Mutating a minibinder against an OstA-like protein

A tyrosine, its broad ring set among greasy side chains on the target's strands, was the landmark of this site. The target was an OstA-like protein from Bacteroidota, possibly just one domain of it, and the binder had 63 residues. All structures and binding outcomes here came from a model, and none was measured.

Target sequence: MKKIMTLLTLATFFGLTQTASAQTKSGDDITISSDKVVFDKDPQFICKQLIYNDKTHVMTLTDNVSLKTDKFEFADAGKVVYNEKTKKLIIYDCKGFTIDGKIVVKDNVSEVKTVEYTLGDDTVYLL

Starting binder: MKIIEKLKKIFKLFKKLKKMKGGKPISITLPFKDEVDVEEELEKLIELLEDAIENGDTEITVN

Backbone model:
Amino acid sequence: MKKIMTLLTLATFFGLTQTASAQTKSGDDITISSDKVVFDKDPQFICKQLIYNDKTHVMTLTDNVSLKTDKFEFADAGKVVYNEKTKKLIIYDCKGFTIDGKIVVKDNVSEVKTVEYTLGDDTVYLL
Amino acid sequence: MKIIEKLKKIFKLFKKLKKMKGGKPISITLPFKDEVDVEEELEKLIELLEDAIENGDTEITVN
């Protein structure tokens, strides 16, 4: 069921789902969804929905997002926005994290803030 | 990230198919069930698209 059915399913979905996003960013996005979407091995991401926009090179992860790297990890966040050009993660509604490194709080930060982390760094920023 | 490299490649391949047919902006939705290893599934999609381009214009038939 897995491999053969997956190939046929992908071909079918290509034909059926075209056109929905043309107005938002001139289209050119991919949405991948599942009860559990897992990708990469080091670092590893888990979420329920992944949206990639090919014009901006921004990947948005939503619903029960987790990340595990050598230095930084979090187990549950509502939304993560990743910019491939900068390698930065902006993490919204993060319910906690660990960092083997440094935490920097910006001076003008209110308590309702985002967490910012650049892949490979040893520093995380509370914004 | 390895997943973004595959996503970029998928768009390149789609744009090649689109240019052969005079296409529109593309929005792709890939719903899966249960747990999915997305990198493995995207590699299968890449191979399918590469085959379609090599064979020229293809009509994708839904079984």

That tyrosine was the target's Tyr52, and the binder's first helix lay across it and the nearby Ile30 and Met59. The binder's two strands paired with the target's backbone between Asp29 and Val38. Each mutant was built on the baseline, meaning the best design so far, and compared with it. Mutations always refer to the binder.

With lysine 8 to tyrosine, phenylalanine 11 to glutamine, isoleucine 28 to valine and glutamate 35 to alanine, the binder was predicted to hold the target far less firmly. No reliable complex emerged. The binder's Lys8 had rested on target Tyr52, its Phe11 and Ile28 had covered target Ile30, and its Glu35 had formed a salt bridge with target Lys36. Losing both greasy cover and a charge pair plausibly hurt.

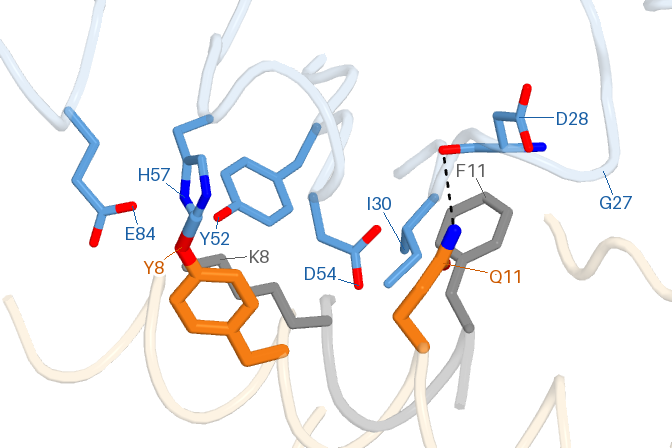
Phenylalanine 11 to glutamine and lysine 8 to tyrosine near target Ile30, Tyr52 and Asp54, with old side chains gray, new ones orange and target residues blue. In every panel, a dashed line is a polar contact in that particular model; only those that persist from model to model count as bonds in the text.

The variant with isoleucine 4 to leucine, phenylalanine 11 to threonine, leucine 30 to isoleucine and glutamate 35 to serine lost much of its predicted affinity. Its placement was uncertain. The binder's Ile4 had nestled among target Tyr52, Met59 and Tyr82, and its Leu30 against target Ile32. Those swaps changed only shape, whereas the others again removed the ring and the charge, so the cause stayed open.

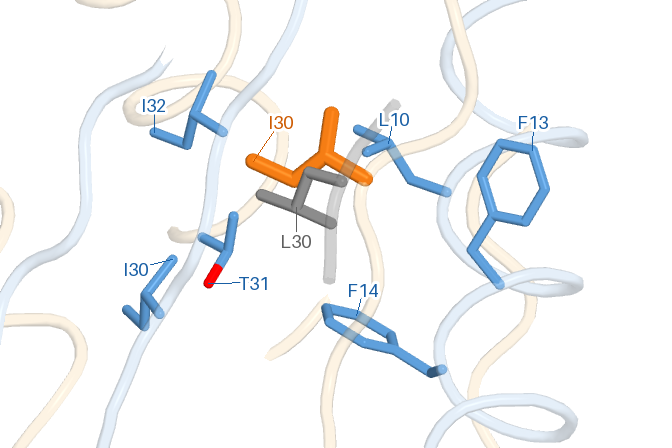
Leucine 30 to isoleucine near target Ile30, Thr31 and Ile32, with the mutant overlaid on the earlier pose.

Predicted affinity for the mutant combining phenylalanine 32 to alanine, aspartate 34 to glutamate, valine 36 to proline and leucine 45 to lysine went down steeply. The model could not settle on a complex. The binder's Phe32 had covered target Ile32, and its Val36 had made backbone hydrogen bonds with target Lys36 and Val38. Alanine covers little and proline has no amide hydrogen to donate, making both reasonable suspects.

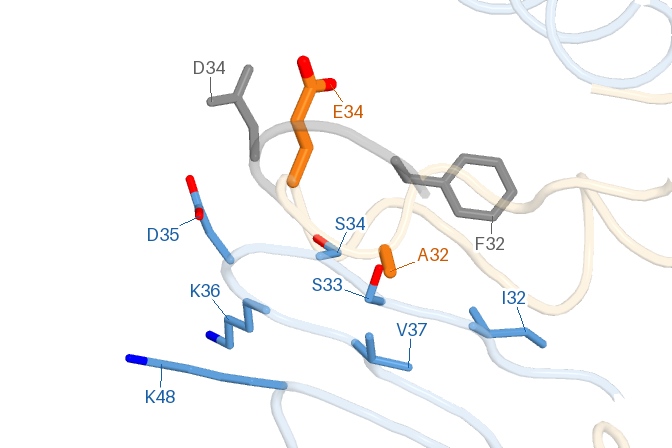
Phenylalanine 32 to alanine and aspartate 34 to glutamate near target Ile32, Ser34 and Asp35, with the mutant overlaid on the earlier pose.

Within the binder, changing glutamate 39 to leucine did not appreciably alter predicted affinity. The glutamate had hydrogen bonded to the backbone of target Asp40 while sitting near its negative charge. Leucine simply leaned against that residue, so the lost bond and the relieved repulsion may have cancelled. The mutation was not kept.

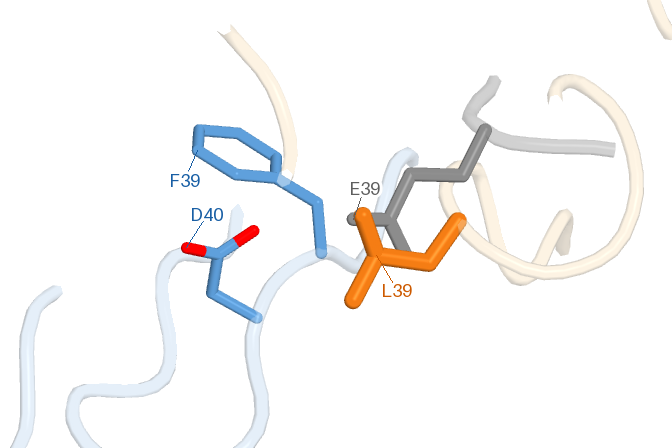
Glutamate 39 to leucine beside target Phe39 and Asp40.

With isoleucine 4 to methionine, leucine 30 to histidine, glutamate 41 to glutamine and leucine 45 to methionine, the modelled binder held the target less firmly. Its Met4 kept the isoleucine's partners, and positions 41 and 45 stayed off the target. Its His30, however, only grazed target Ser33, giving up the strand pairing and the contact with target Ile32. The binder shifted and lost backbone hydrogen bonds to target Asp28 and Asp40. A polar ring may have suited that greasy spot poorly, though it was not tested alone.

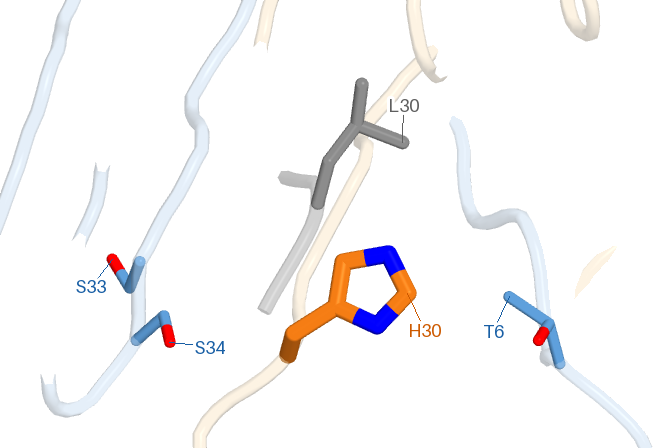
Leucine 30 to histidine near target Ser33 and Ser34, with the old binder overlaid on the new pose.

The serine 27 to proline variant lost predicted affinity. Serine had hydrogen bonded to target Asp29, whereas proline lay against target Ser26. The binder moved, and its neighboring Ile26 lost hydrogen bonds to target Asp28 and Asp29. Proline lacks the hydroxyl and fits strands badly, so it probably loosened this end of the pairing.

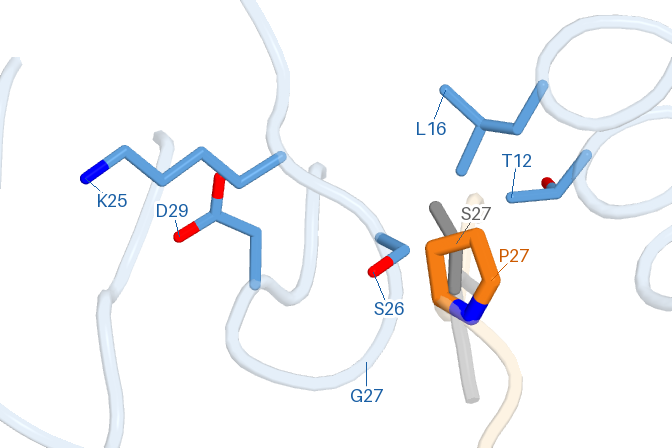
Serine 27 to proline near target Ser26 and Asp29, with the old binder overlaid on the new pose.

Predicted affinity for the methionine 1 to lysine variant went down sharply. Methionine had reached into a cluster formed by target Phe39, Phe45, Met59, Tyr82 and Leu119, and with lysine there was no dependable complex. The likely reason was the cost of burying a charge among those hydrophobic residues.

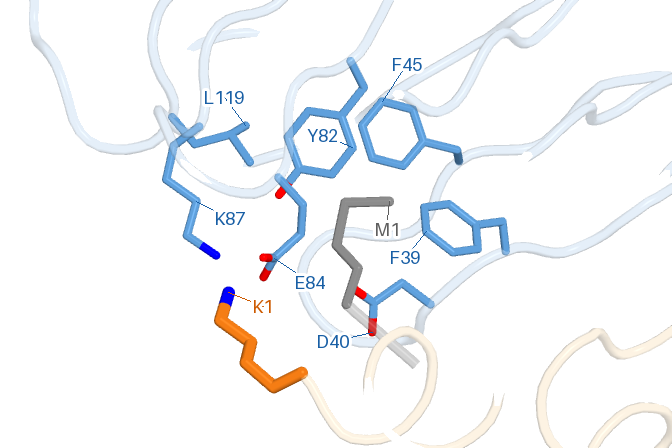
Methionine 1 to lysine among target Phe39, Phe45, Tyr82 and Leu119.

Within the binder, changing methionine 1 to valine left predicted affinity about the same. Valine reached only target Phe45 and Tyr82, the pose moved, and the binder's Glu39 lost its hydrogen bond to target Asp40. Set beside lysine, this suggested that being hydrophobic mattered more here than filling the whole pocket. The baseline kept methionine.

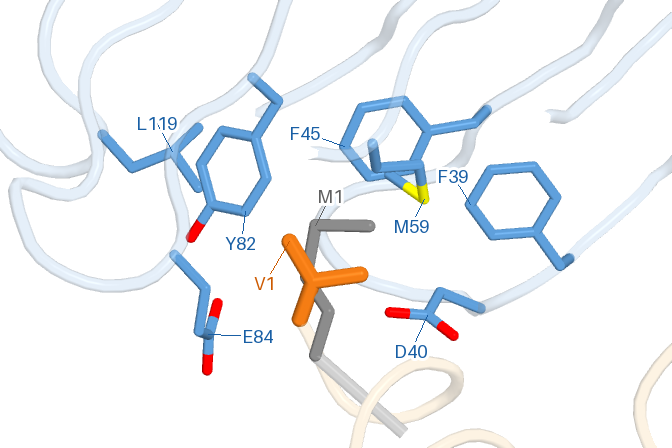
Methionine 1 to valine near target Phe39, Phe45, Met59 and Tyr82.

With proline 25 to asparagine, the binder was expected to hold the target less firmly. Both residues touched target Gly27, but the binder shifted and its Lys8 left target His57. The local contacts did not explain the loss; perhaps proline had stiffened the loop leading into the first strand.

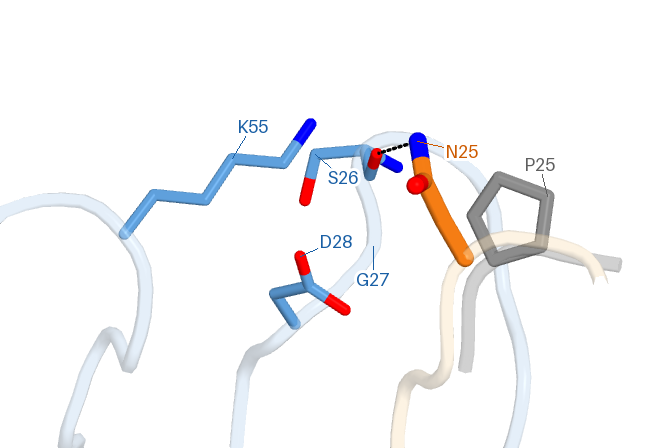
Proline 25 to asparagine near target Gly27 and Asp28, with the old binder overlaid on the new pose.

The variant with isoleucine 4 to lysine, isoleucine 26 to leucine, glutamate 39 to aspartate and glutamate 41 to glutamine suffered a large loss of predicted affinity. It had no trustworthy placement. The binder's Ile26 had bonded to target Asp28 and Asp29 through its backbone, which leucine could in principle also do. Lysine was the likelier culprit, bringing a charge to the patch around target Tyr52 and Met59.

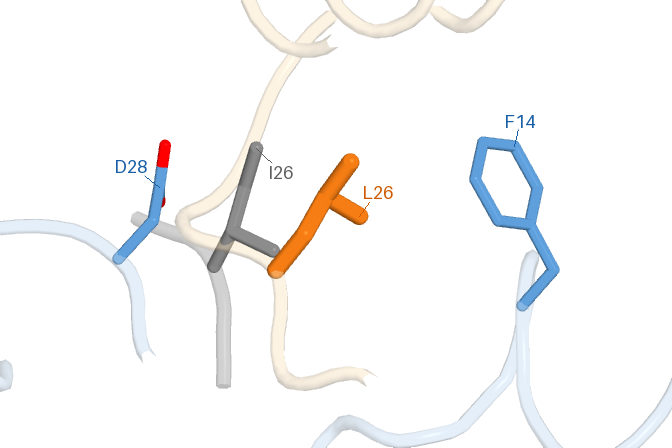
Isoleucine 26 to leucine near target Phe14 and Asp28.

Predicted affinity for the double mutant isoleucine 4 to alanine and phenylalanine 32 to arginine went down a long way. The model found no convincing complex. Alanine would offer little to target Tyr52, Met59 and Tyr82, while arginine would put a charge where the ring had covered target Ile32. Either could have been responsible.

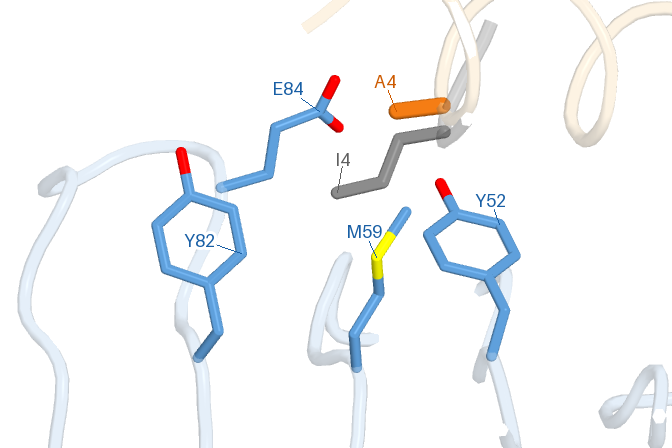
Isoleucine 4 to alanine among target Tyr52, Met59, Tyr82 and Glu84.

Within the binder, pairing isoleucine 4 to valine with phenylalanine 32 to arginine greatly decreased predicted affinity. Again the placement was unresolved. Valine preserves most of isoleucine's shape, so the lack of any rescue pointed toward the arginine, although position 4 might also have needed its full bulk.

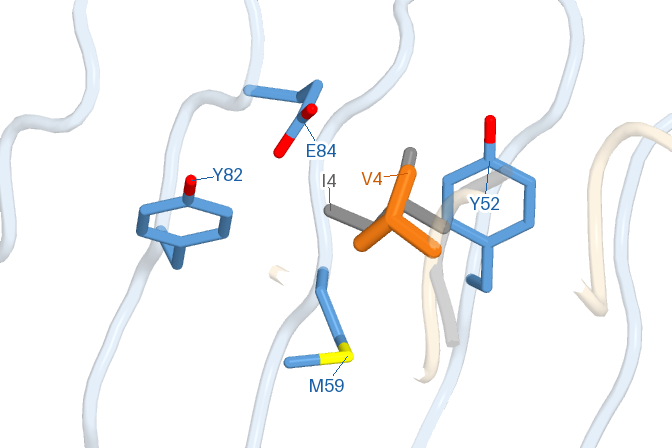
Isoleucine 4 to valine among target Tyr52, Met59, Tyr82 and Glu84.

With glutamate 35 to tryptophan, the computed binder held the target less firmly. Tryptophan still lay against target Lys36 and Val38, but the salt bridge to that lysine was gone. The pose changed, and the binder's Ser27 lost its hydrogen bond to target Asp29. Bulk apparently could not replace the charge pair, which fitted the earlier mutants carrying alanine or serine here.

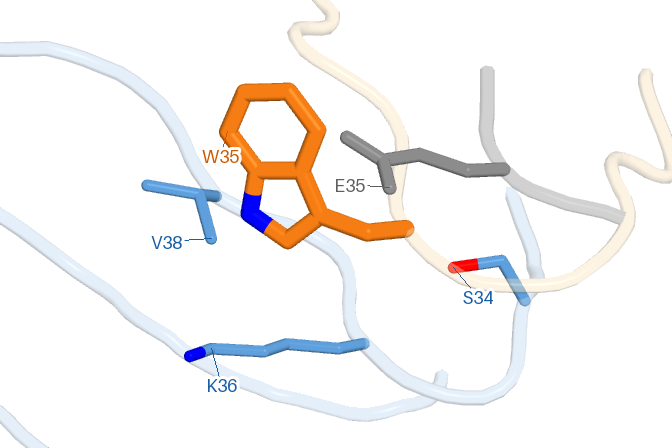
Glutamate 35 to tryptophan beside target Lys36 and Val38.

The variant with lysine 24 to glutamate and aspartate 34 to glycine gained predicted affinity. The binder's Glu24 only brushed target Asp28, where lysine had made no lasting contact. Its Asp34 had sat close to the like charge of target Asp35; glycine removed that repulsion, kept the backbone bonds and added one to the same aspartate. This seemed the likelier source of the gain, though the mutations were not separated. Both went into the new baseline.

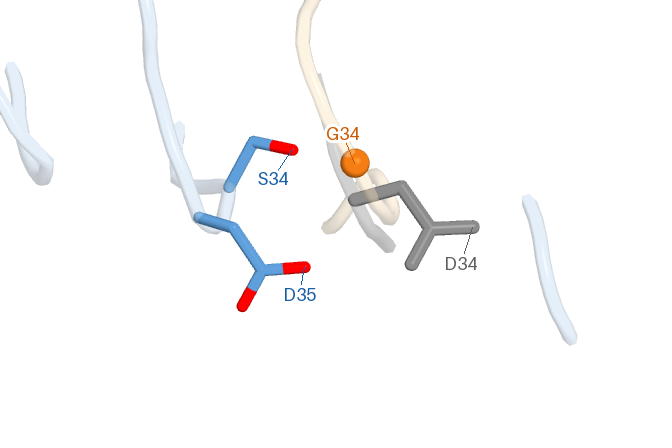
Aspartate 34 to glycine beside target Ser34 and Asp35.

Predicted affinity for the mutant with lysine 2 to tyrosine, lysine 15 to asparagine, leucine 30 to isoleucine and threonine 61 to lysine went down heavily. The binder's Tyr2 kept the backbone bond to target Asp40, and position 61 remained out of contact. Its Ile30 retained the strand pairing but traded target Ile30 for Phe13. Its Asn15 lost the salt bridge that lysine had made with target Asp28, and its Ile26 also let go of that aspartate as the pose shifted. Losing this anchor may have contributed.

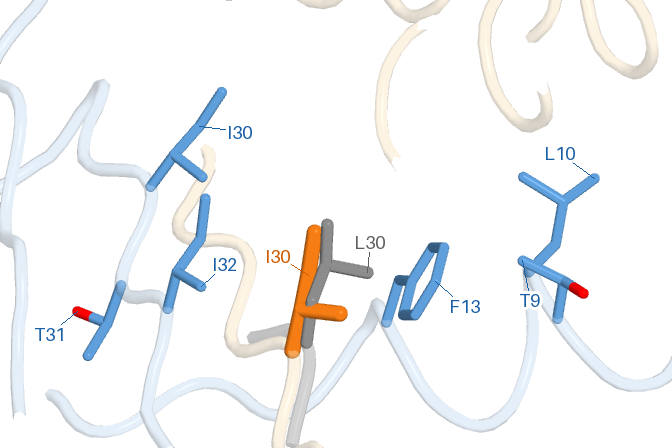
Leucine 30 to isoleucine near target Phe13, Ile30 and Ile32.

Within the binder, changing valine 38 to leucine increased predicted affinity. Leucine kept the contacts with target Ile32 and Val37 and the backbone pairing with target Val38, and also reached target Phe39. The binder's Leu42 came off target Ile32, but the longer side chain at 38 seemingly filled the hydrophobic space better. This mutant became the baseline.

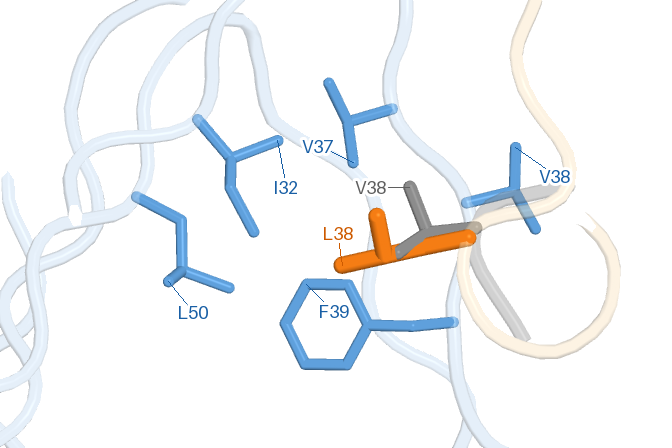
Valine 38 to leucine among target Ile32, Val37 and Phe39.

With phenylalanine 11 to leucine, phenylalanine 14 to tyrosine, threonine 29 to isoleucine and leucine 30 to valine, the binder was predicted to hold the target more firmly. Its Leu11 left target Tyr52 but still covered target Ile30. The hydroxyl of its Tyr14 hydrogen bonded to target Gln18, its Ile29 paired with the backbone of target Thr17, and its Val30 added contacts with target Phe13 and Leu16. The pose shifted, costing backbone bonds to target Asp40. Isoleucine and valine favor strands, and the group may have helped draw in the target's N-terminal stretch. No single mutation could be credited, and all were carried forward.

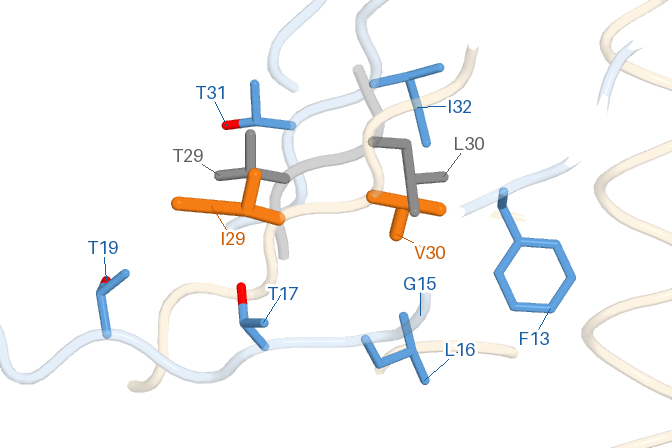
Leucine 30 to valine and threonine 29 to isoleucine near target Phe13, Leu16, Thr17 and Ile32.

The variant with isoleucine 26 to histidine, valine 30 to phenylalanine, valine 36 to tyrosine and leucine 49 to tryptophan lost a great deal of predicted affinity. The binder's His26 abandoned target Asp28 and Asp29 for Thr24, and its Phe30 lost target Phe13 and Leu16. Its Tyr36 kept the backbone pairing, while its Trp49 made no lasting contact. The larger rings may have crowded the interface, and regained bonds to target Asp40 in the shifted pose did not compensate.

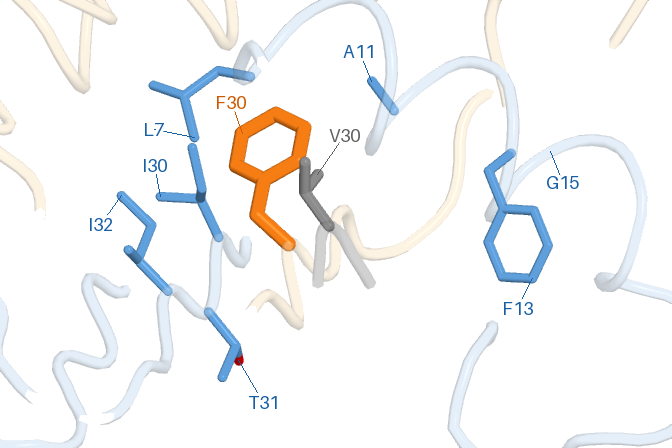
Valine 30 to phenylalanine near target Phe13, Ile30 and Ile32.

The best design overall therefore carried Leu11, Tyr14, Glu24, Ile29, Val30, Gly34 and Leu38. Its predicted binding was far better than the starting design's, with a confidently modelled interface.

Final binder: MKIIEKLKKILKLYKKLKKMKGGEPISIIVPFKGEVDLEEELEKLIELLEDAIENGDTEITVN

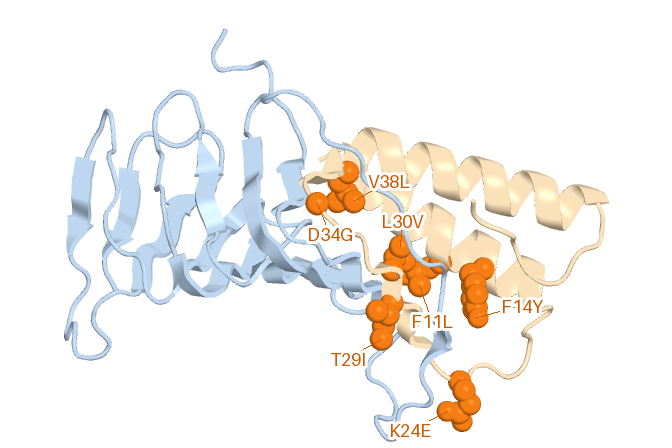
The whole final complex, with the target pale blue, the binder pale orange and side chains that differ from the start as orange spheres.

Taken together, the predictions favored continuous backbone pairing along the target's Asp29 to Val38, flanked by hydrophobic side chains. On the binder, that meant methionine or valine at 1 for the pocket at target Phe45 and Tyr82, and leucine at 38 to reach target Phe39. With less certainty, since they were changed only in groups, it meant isoleucine at 4 against target Tyr52, leucine or phenylalanine at 11 over target Ile30, and valine at 30 and phenylalanine at 32 around target Ile32.

At the edges, the predictions favored binder Glu35 opposite target Lys36, Ser27 beside target Asp29 and Pro25 in the preceding loop. More tentatively, they favored binder Lys15 by target Asp28, Tyr14 by target Gln18, Ile29 along target Thr17 and Gly34 next to target Asp35. They argued against a positive charge at binder position 1 and probably at 4 and 32, against proline in the pairing strands, and, more weakly, against rings at 30 and an acid at 34.